Nanobody variants against a DUF1499 domain-containing protein from Planctomycetia

Target sequence: MAFGFPAFHTERYTLWEAHLDAHELAVEAILALRWTITDESDDTIRASTGISLWSWGERVTVRFRTGKTLIITSRCAIPTQCFDWGKNRSNVNAFLNRLEKLSSPADRDLR

Starting nanobody, numbered sequentially along the chain: QVQLQESGGGLVQPGGSLRLSCAASGTIVSSVSMGWYRQAPGKERELVASILSRGNTYYAESVEGRFTISRDNVKNTLYLQMNSLKPEDTAMYYCRDSRHGSWGQGTQVTVSS

In silico complex, binder last:
């Protein structure tokens, strides 16, 4: 009998710039972090943080809501047997930090 | 509704160049994030280059400095200029609107002496 919980971390983020494209910025942030995009649609982006989907990586999901709000979740790729050790929170923080930098007009223009 | 047609692949010697084209309909290439992906046999698919609606470009580390993504808004066409080609660039190449949910047939690039 196996026991375990999926470890994950979820945060909500709202873009402060009303005219920015949240989906485009999320793609840009994911690519800057060198994560692999595995699925894209109008309201969802899915990515993997590992080199192999089955080799101890995390699955990152970004969902887009109305009002320039997005919800990001990082969870262990191996269900039910993951000890997080803060990696999922670190992934979400890395994404949001990158997204925040990209949403600043001064930082976007300095590249 | 979005239709993307890749072309321009072929056989080329190492050090050579190719220009891939992606004719688009059902979307405007300047209004969305567009990208080129590649997949070699037995390998995972990878993003090669991306151009955002506002014009920013991003490249995979393995191709930076050798490949250039661009678009022609009049012809509604996305391009990938590939220079200094290496055998490791051999793959099926796909263009993609970042929000499109399916993959087309792509265009084959083969770099061999």
């Amino acid at each position: 009998m196996a026991f375990g919980f999926p470890a994950f971390h979820t945060e909500r983020y709202t873009l402060w710039e009303a005219h920015l494209d949240a989906h485009e910025l999320a793609v840009e942030a994911i690519l800057a972090l060198r994560w692999t995009i595995t699925d894209e649609s109008d309201d969802t982006i899915r990515a993997s943080t590992g080199i192999s989907l089955w080799s101890w990586g995390e699955r990152v999901t970004v969902r887009f809501r109305t009002g320039k709000t997005l919800i990001i979740t990082s969870r262990c790729a191996i269900p039910t047997q993951c000890f997080d050790w803060g990696k999922n929170r670190s992934n979400v923080n890395a994404f949001l930090n990158r997204l925040e930098k990209l949403s600043s007009p001064a930082d976007r223009d300095l590249r | 509704q979005v239709q993307l047609q890749e072309s321009g692949g072929g056989l080329v010697q190492p050090g050579g160049s190719l220009r891939l084209s992606c004719a688009a309909s059902g979307t405007i290439v300047s209004s969305v994030s567009m990208g080129w992906y590649r997949q070699a046999p037995g390998k995972e698919r990878e993003l090669v280059a991306s151009i955002l609606s506002r014009g920013n470009t991003y490249y995979a580390e393995s191709v930076e400095g050798r490949f250039t993504i661009s678009r022609d808004n009049v012809k509604n066409t996305l391009y990938l200029q590939m220079n200094s080609l290496k055998p490791e660039d051999t793959a099926m190449y796909y263009c993609r609107d970042s929000r499109h949910g399916s993959w087309g047939q792509g265009t084959q690039v083969t770099v061999s002496s």

All structures and binding effects described here are inferred by computation, not observed in experiments.

1. What is the verdict on S98Q+G101D in the binder's CDR3? Prediction: unfavourable, with weaker binding. S98 originally grazes target H23 and E40, G101 grazes that same glutamate, and the variant cannot be placed reliably on the target. An aspartate near target E40 may be repelled, although the glutamine could also be responsible. The starting design remains the incumbent, the best design so far.

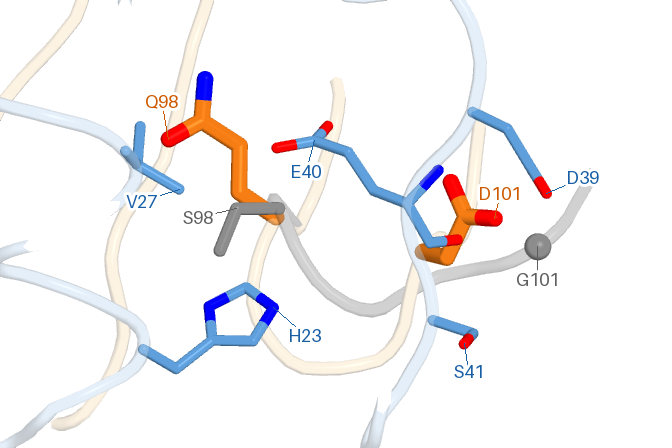
S98Q+G101D overlaid on the earlier pose near target H23, V27, D39, E40 and S41, with old side chains gray, new ones orange and target residues blue. Throughout, dashed lines are the polar contacts of just the one model drawn; a bond that most other predictions lack is treated as absent in the text.

2. Is R54D+Y58F, in CDR2, likely to strengthen binding? Prediction: no, it probably weakens it. Binder R54 forms a salt bridge with target E28, while Y58 packs against that glutamate and hydrogen-bonds to it. The variant has no dependable pose. Reversing the charge and removing the hydroxyl plausibly leave the target's carboxylate poorly partnered.

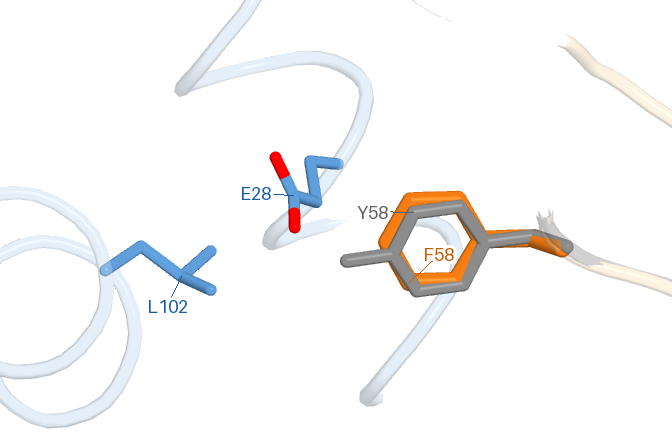
Y58F overlaid on the earlier pose, with target E28 and L102.

3. Judge N56K, in CDR2: does binding drop? Prediction: no, it climbs sharply. The asparagine rests against target R111, whereas the lysine forms a salt bridge with target E28. Binder framework residue Y37 also gains packing against target I37 and T38. A long, positive side chain appears to suit this acidic face of the helix. N56K becomes the incumbent.

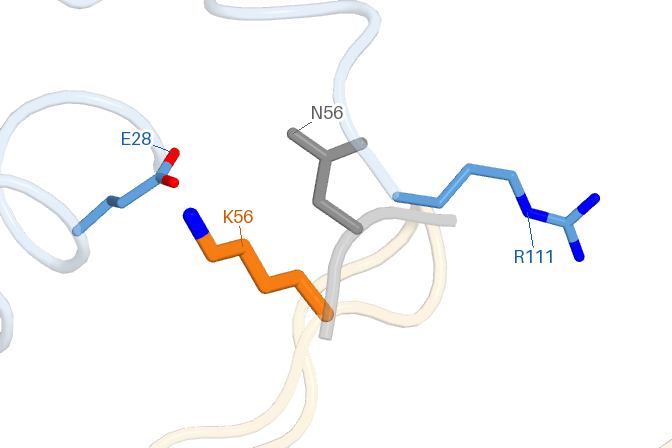
N56K with target E28 and R111.

4. Could you check whether T57K+G101F gives the target a stronger partner than the incumbent? Prediction: no, a weaker one. CDR2 position 57 has no lasting target contact before or after. In CDR3, the phenylalanine covers target H23, E40, S41 and D42 where glycine made no stable contact, but binder R99 loses its salt bridge with target D42. That loss may offset the packing, though neither mutation is tested alone.

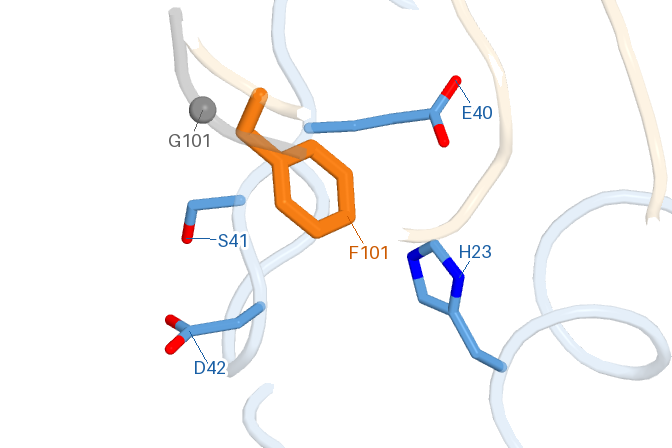
G101F with target H23, E40, S41 and D42.

5. What does Y58D+Y59M, in CDR2, do to binding? Prediction: it impairs binding severely. The incumbent's Y58 hydrogen-bonds to target E28 and lies across E28, L31 and A32, while Y59 only brushes target R34. No convincing complex emerges for the variant. Position 58 is the likelier cause, since aspartate removes the ring and brings negative charge toward a glutamate.

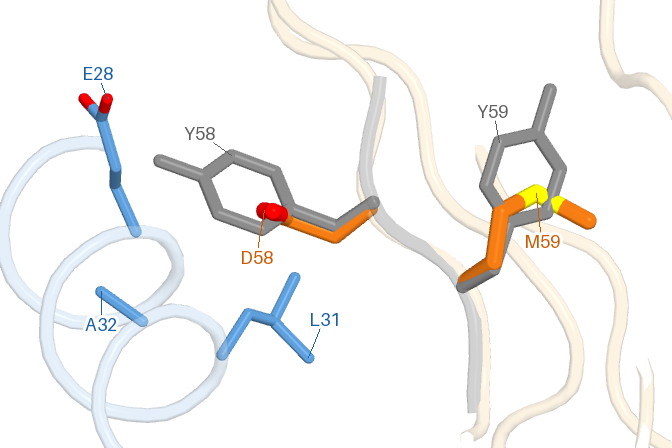
Y58D+Y59M overlaid on the earlier pose, with target E28, L31 and A32.

6. What is the verdict on S98R+G101F, in CDR3? Prediction: unfavourable, with weaker binding. Both positions go from little contact to real packing: R98 meets target V27 and forms a salt bridge with target E40, and F101 meets target S41 and D42. However, binder R99 loses its contacts with target H23 and D42, and binder Y37 leaves target T38. Here the gains apparently fail to repay the losses.

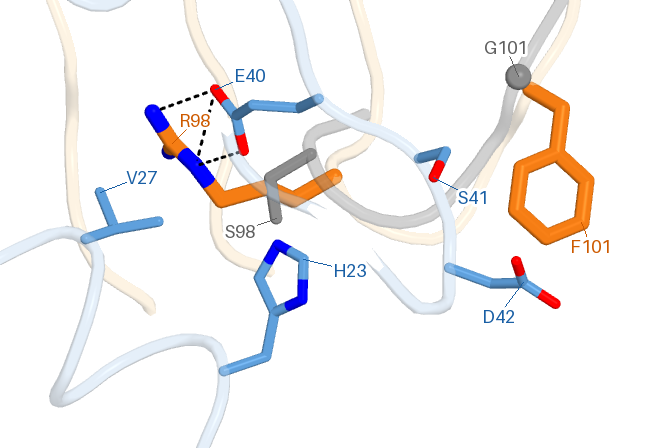
S98R+G101F with target H23, V27, E40, S41 and D42.

7. Is S98Q+R99S, in CDR3, likely to strengthen binding? Prediction: no, it probably weakens it greatly. S98 contributes little contact, but R99 forms salt bridges with target D21 and D42, packs on target H23 and makes a backbone hydrogen bond with D42. The variant's placement is uncertain. Serine can replace neither the charge nor the reach of arginine, although the glutamine may share the blame.

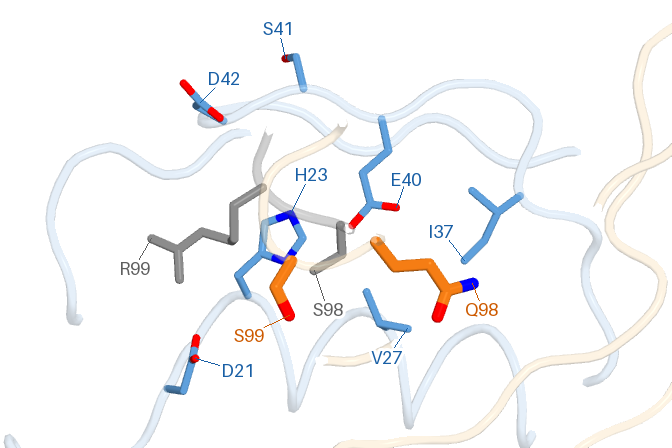
S98Q+R99S with target D21, H23, V27, I37, E40, S41 and D42.

8. Judge S33N+Y58V: does binding drop? Prediction: yes, it drops. In CDR1, position 33 trades its packing and backbone hydrogen bond with target E24 for a hydrogen bond to target H23. V58 still touches target L31 but gives up the tyrosine's contacts with E28 and A32, probably because it is short and has no hydroxyl. Some new contacts form elsewhere, but the binder's salt bridges from E64 to target R34 and from R99 to target D21 disappear.

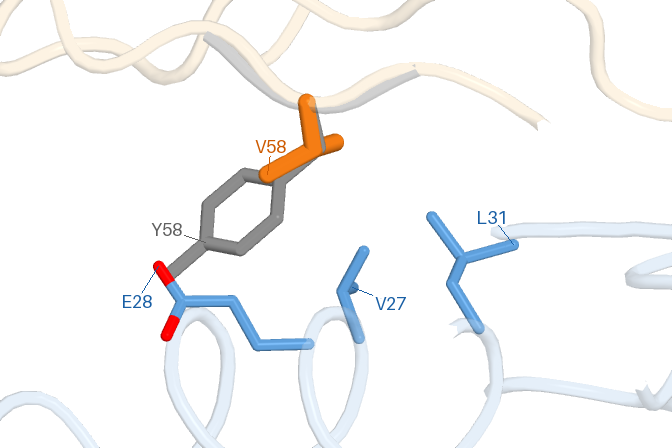
Y58V with target V27, E28 and L31, the old binder overlaid on the new pose.

9. Could you check whether R96Y+S98R, in CDR3, gives the target a stronger partner? Prediction: yes, a stronger one. Position 96 exchanges a salt bridge with target D39 and a hydrogen bond to the backbone of target E40 for packing against E40. R98 reaches much further than serine, lying along target H23, V27 and E40 and pairing with the glutamate's charge. Binder R99 loses target D21 and H23, and binder Y37 loses target T38. Moving the positive charge from 96 to 98 may be what helps, since R96 is still present in variant 6. The incumbent now carries N56K+R96Y+S98R.

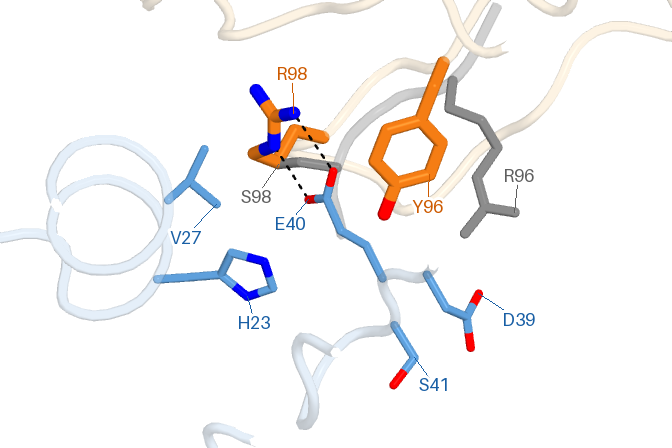
R96Y+S98R with target H23, V27, D39, E40 and S41.

10. What does S53D+Y96N do to binding? Prediction: it impairs binding heavily. In CDR2, S53 hydrogen-bonds to target E24 through both backbone and side chain, and in CDR3, Y96 packs on target E40. The variant yields no trustworthy pose. Aspartate would set like charges together and asparagine offers less packing surface, so either could contribute.

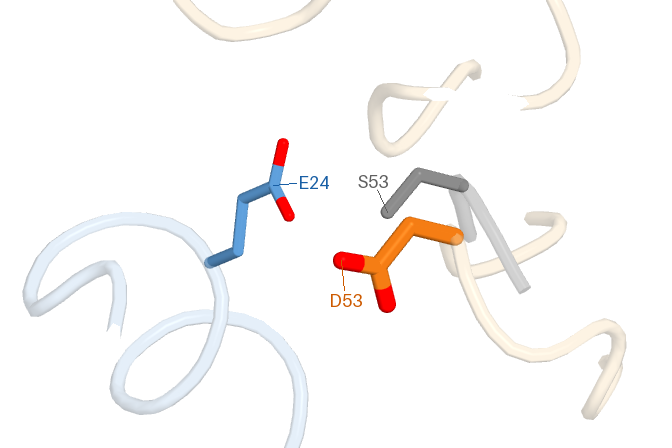
S53D with target E24.

11. What is the verdict on L52S+Y96R? Prediction: very unfavourable, with much weaker binding. The incumbent's L52, in CDR2, packs against target E24 and E28, and its Y96 against target E40. The variant does not settle into a reliable pose. Serine may be too small to cover the glutamates' carbon chains, and restoring R96 beside R98 may crowd positive charges together.

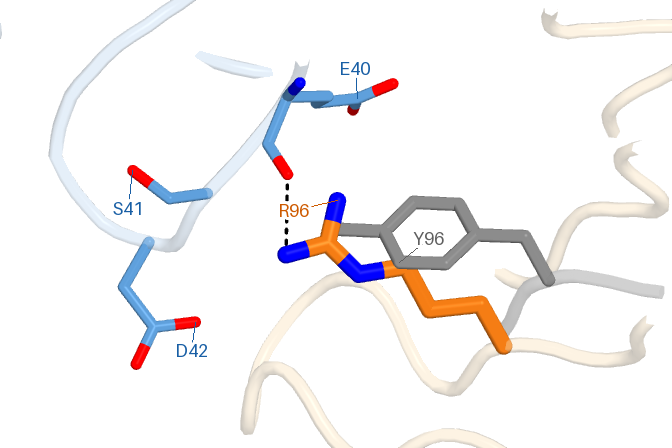
Y96R with target E40, S41 and D42.

12. Is L52F+R98S likely to strengthen binding? Prediction: no, it probably weakens it a great deal. Again no clear pose is found. Serine cannot supply the salt bridge that R98 makes with target E40, or the same packing along the helix. Phenylalanine may also be too bulky for the leucine's place against target E24 and E28.

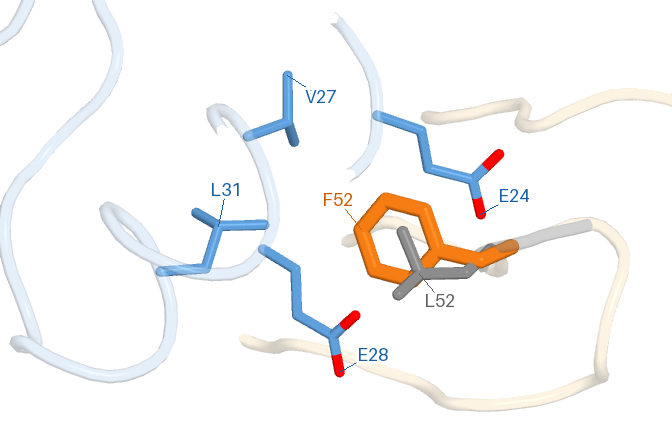
L52F overlaid on the earlier pose, with target E24, V27, E28 and L31.

13. Judge L52I+S53A, in CDR2: does binding drop? Prediction: yes, it drops. Isoleucine keeps the packing on target E24 and E28. Alanine keeps the backbone hydrogen bond to E24 but cannot make the side-chain one, and binder Y58 slips off target A32. The missing hydroxyl is a reasonable explanation, though isoleucine's different shape may matter too.

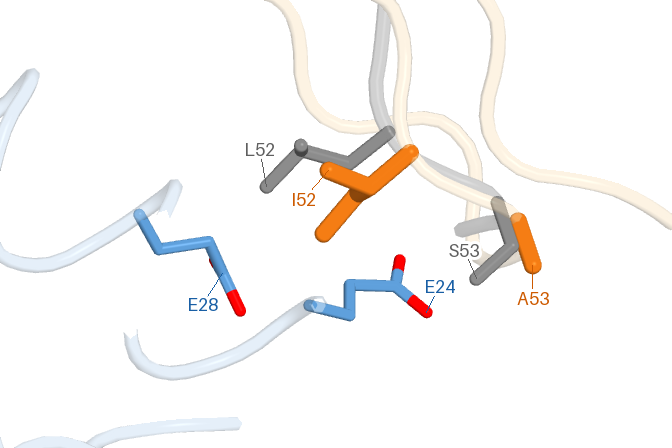
L52I+S53A with target E24 and E28.

14. Could you check whether S33R+Y58W gives the target a stronger partner? Prediction: no, a weaker one. Where serine hardly meets target E24, R33 packs on target E24 and V27 and forms a salt bridge with target E40. Binder R98 gives up V27 and E40 and turns to target H23 and D42, suggesting that the arginines compete. Tryptophan, despite its size, retains only the tyrosine's contact with target L31.

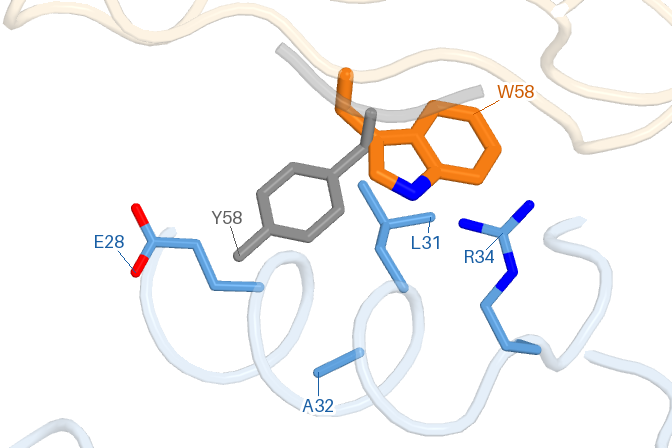
Y58W with target E28, L31, A32 and R34.

15. What does S50L, in CDR2, do to binding? Prediction: it impairs binding greatly. Leucine packs on target L31, which serine only skims. But binder S53 loses its hydrogen bonds to target E24, and Y58 loses target A32. New hydrogen bonds from binder S33 to target E24 and from R98 to the backbone of target H23 do not seem to compensate. The added bulk probably nudges CDR2 out of position.

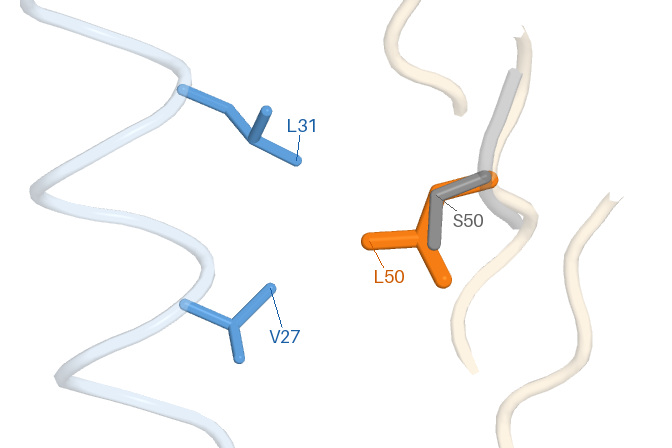
S50L with target V27 and L31.

16. What is the verdict on S33G+Y96I? Prediction: neutral, with binding essentially unchanged. Glycine, like serine, only grazes target E24, and isoleucine takes over the packing on target E40. Binder Y37 regains target T38. Position 96 therefore seems not to require an aromatic ring. The incumbent is retained.

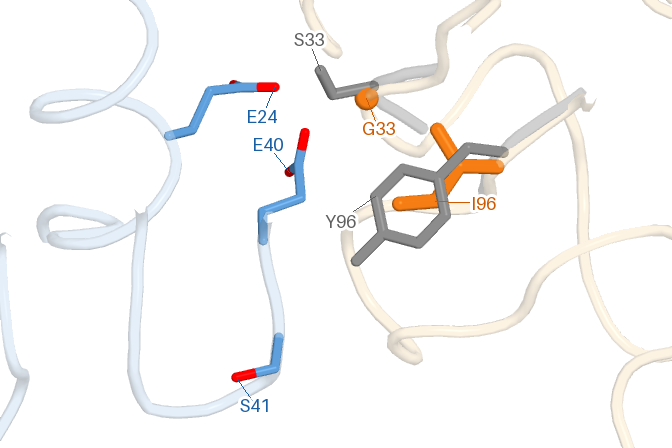
S33G+Y96I with target E24, E40 and S41.

17. Is Y58H likely to strengthen binding? Prediction: no, it probably weakens it. Histidine still packs on target E28 and L31 but loses the hydrogen bond to E28 and the contact with A32. This single mutation supports the idea that tyrosine's length and hydroxyl matter, beyond simply providing a ring.

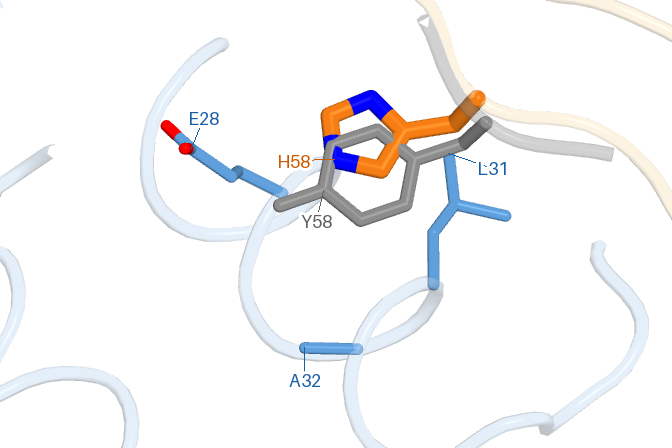
Y58H with target E28, L31 and A32.

18. Judge R98M: does binding drop? Prediction: yes, it drops steeply. The binder adopts a different pose, with methionine against target L31 and I37 instead of H23, V27 and E40. Methionine is long and flexible but uncharged, so the salt bridge to target E40 likely helps set the binder's orientation.

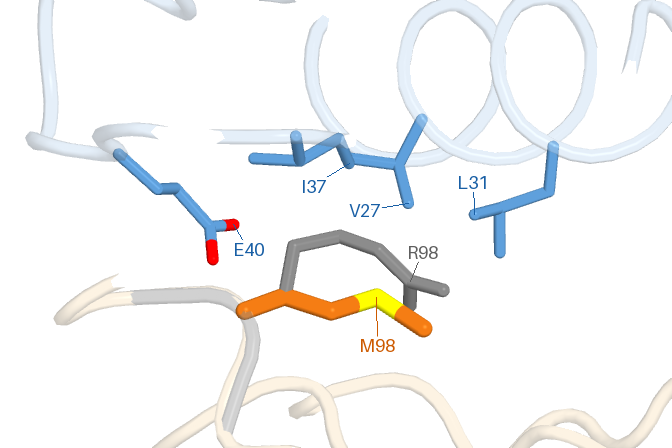
R98M with target V27, L31, I37 and E40, the old binder overlaid on the new pose.

19. Could you check whether S50T+G101F gives the target a stronger partner? Prediction: yes, a stronger one. Threonine, like serine, only skims target L31. F101 packs on target H23, S41 and D42, where glycine merely brushed D42, while binder Y58 loses target A32 and R98 loses target H23. The ring is the more visible gain, but it is not tested alone and also appears in variants 4 and 6, so its value may depend on its neighbours. Both mutations are kept.

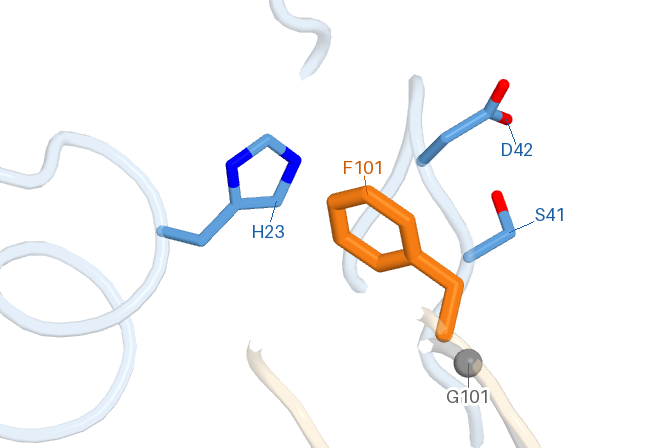
G101F with target H23, S41 and D42.

The best design overall carries S50T+N56K+R96Y+S98R+G101F. It has a confidently modelled interface and is predicted to bind far better than the starting nanobody.

Final sequence: QVQLQESGGGLVQPGGSLRLSCAASGTIVSSVSMGWYRQAPGKERELVATILSRGKTYYAESVEGRFTISRDNVKNTLYLQMNSLKPEDTAMYYCYDRRHFSWGQGTQVTVSS

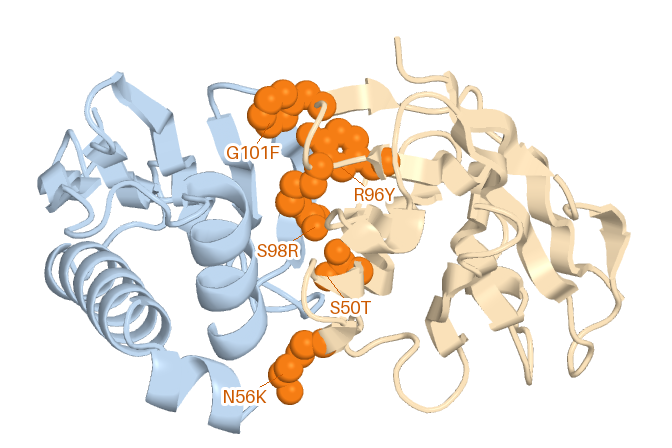
The final complex, with the target pale blue, the binder pale orange and side chains that differ from the start as orange spheres.

The predictions favour a binder that meets this target's acidic residues with positive charges, hydrogen-bond donors and close packing. Along the target helix bearing E24, E28 and L31, they favour leucine at binder position 52, a serine hydroxyl at 53, arginine at 54 and tyrosine at 58, with a small residue at 50. Lysine at 56 gives a large predicted gain, although its salt bridge is not among the final model's main contacts.

Around target E40, they favour arginine at binder position 98, an uncharged packing residue such as tyrosine or isoleucine at 96 and, in that setting with T50, phenylalanine at 101. The framework contributes too: binder Y37 hydrogen-bonds to target E40, L47 packs on target L31 and I37, and E44 and E64 form salt bridges with target R59 and R34, respectively.

The predictions discourage replacing binder Y58 or R98 and putting leucine at 50. With less certainty, because the mutations come in pairs, they also discourage aspartates facing the target's glutamates, a competing arginine at 33 and any new contact that displaces an established one.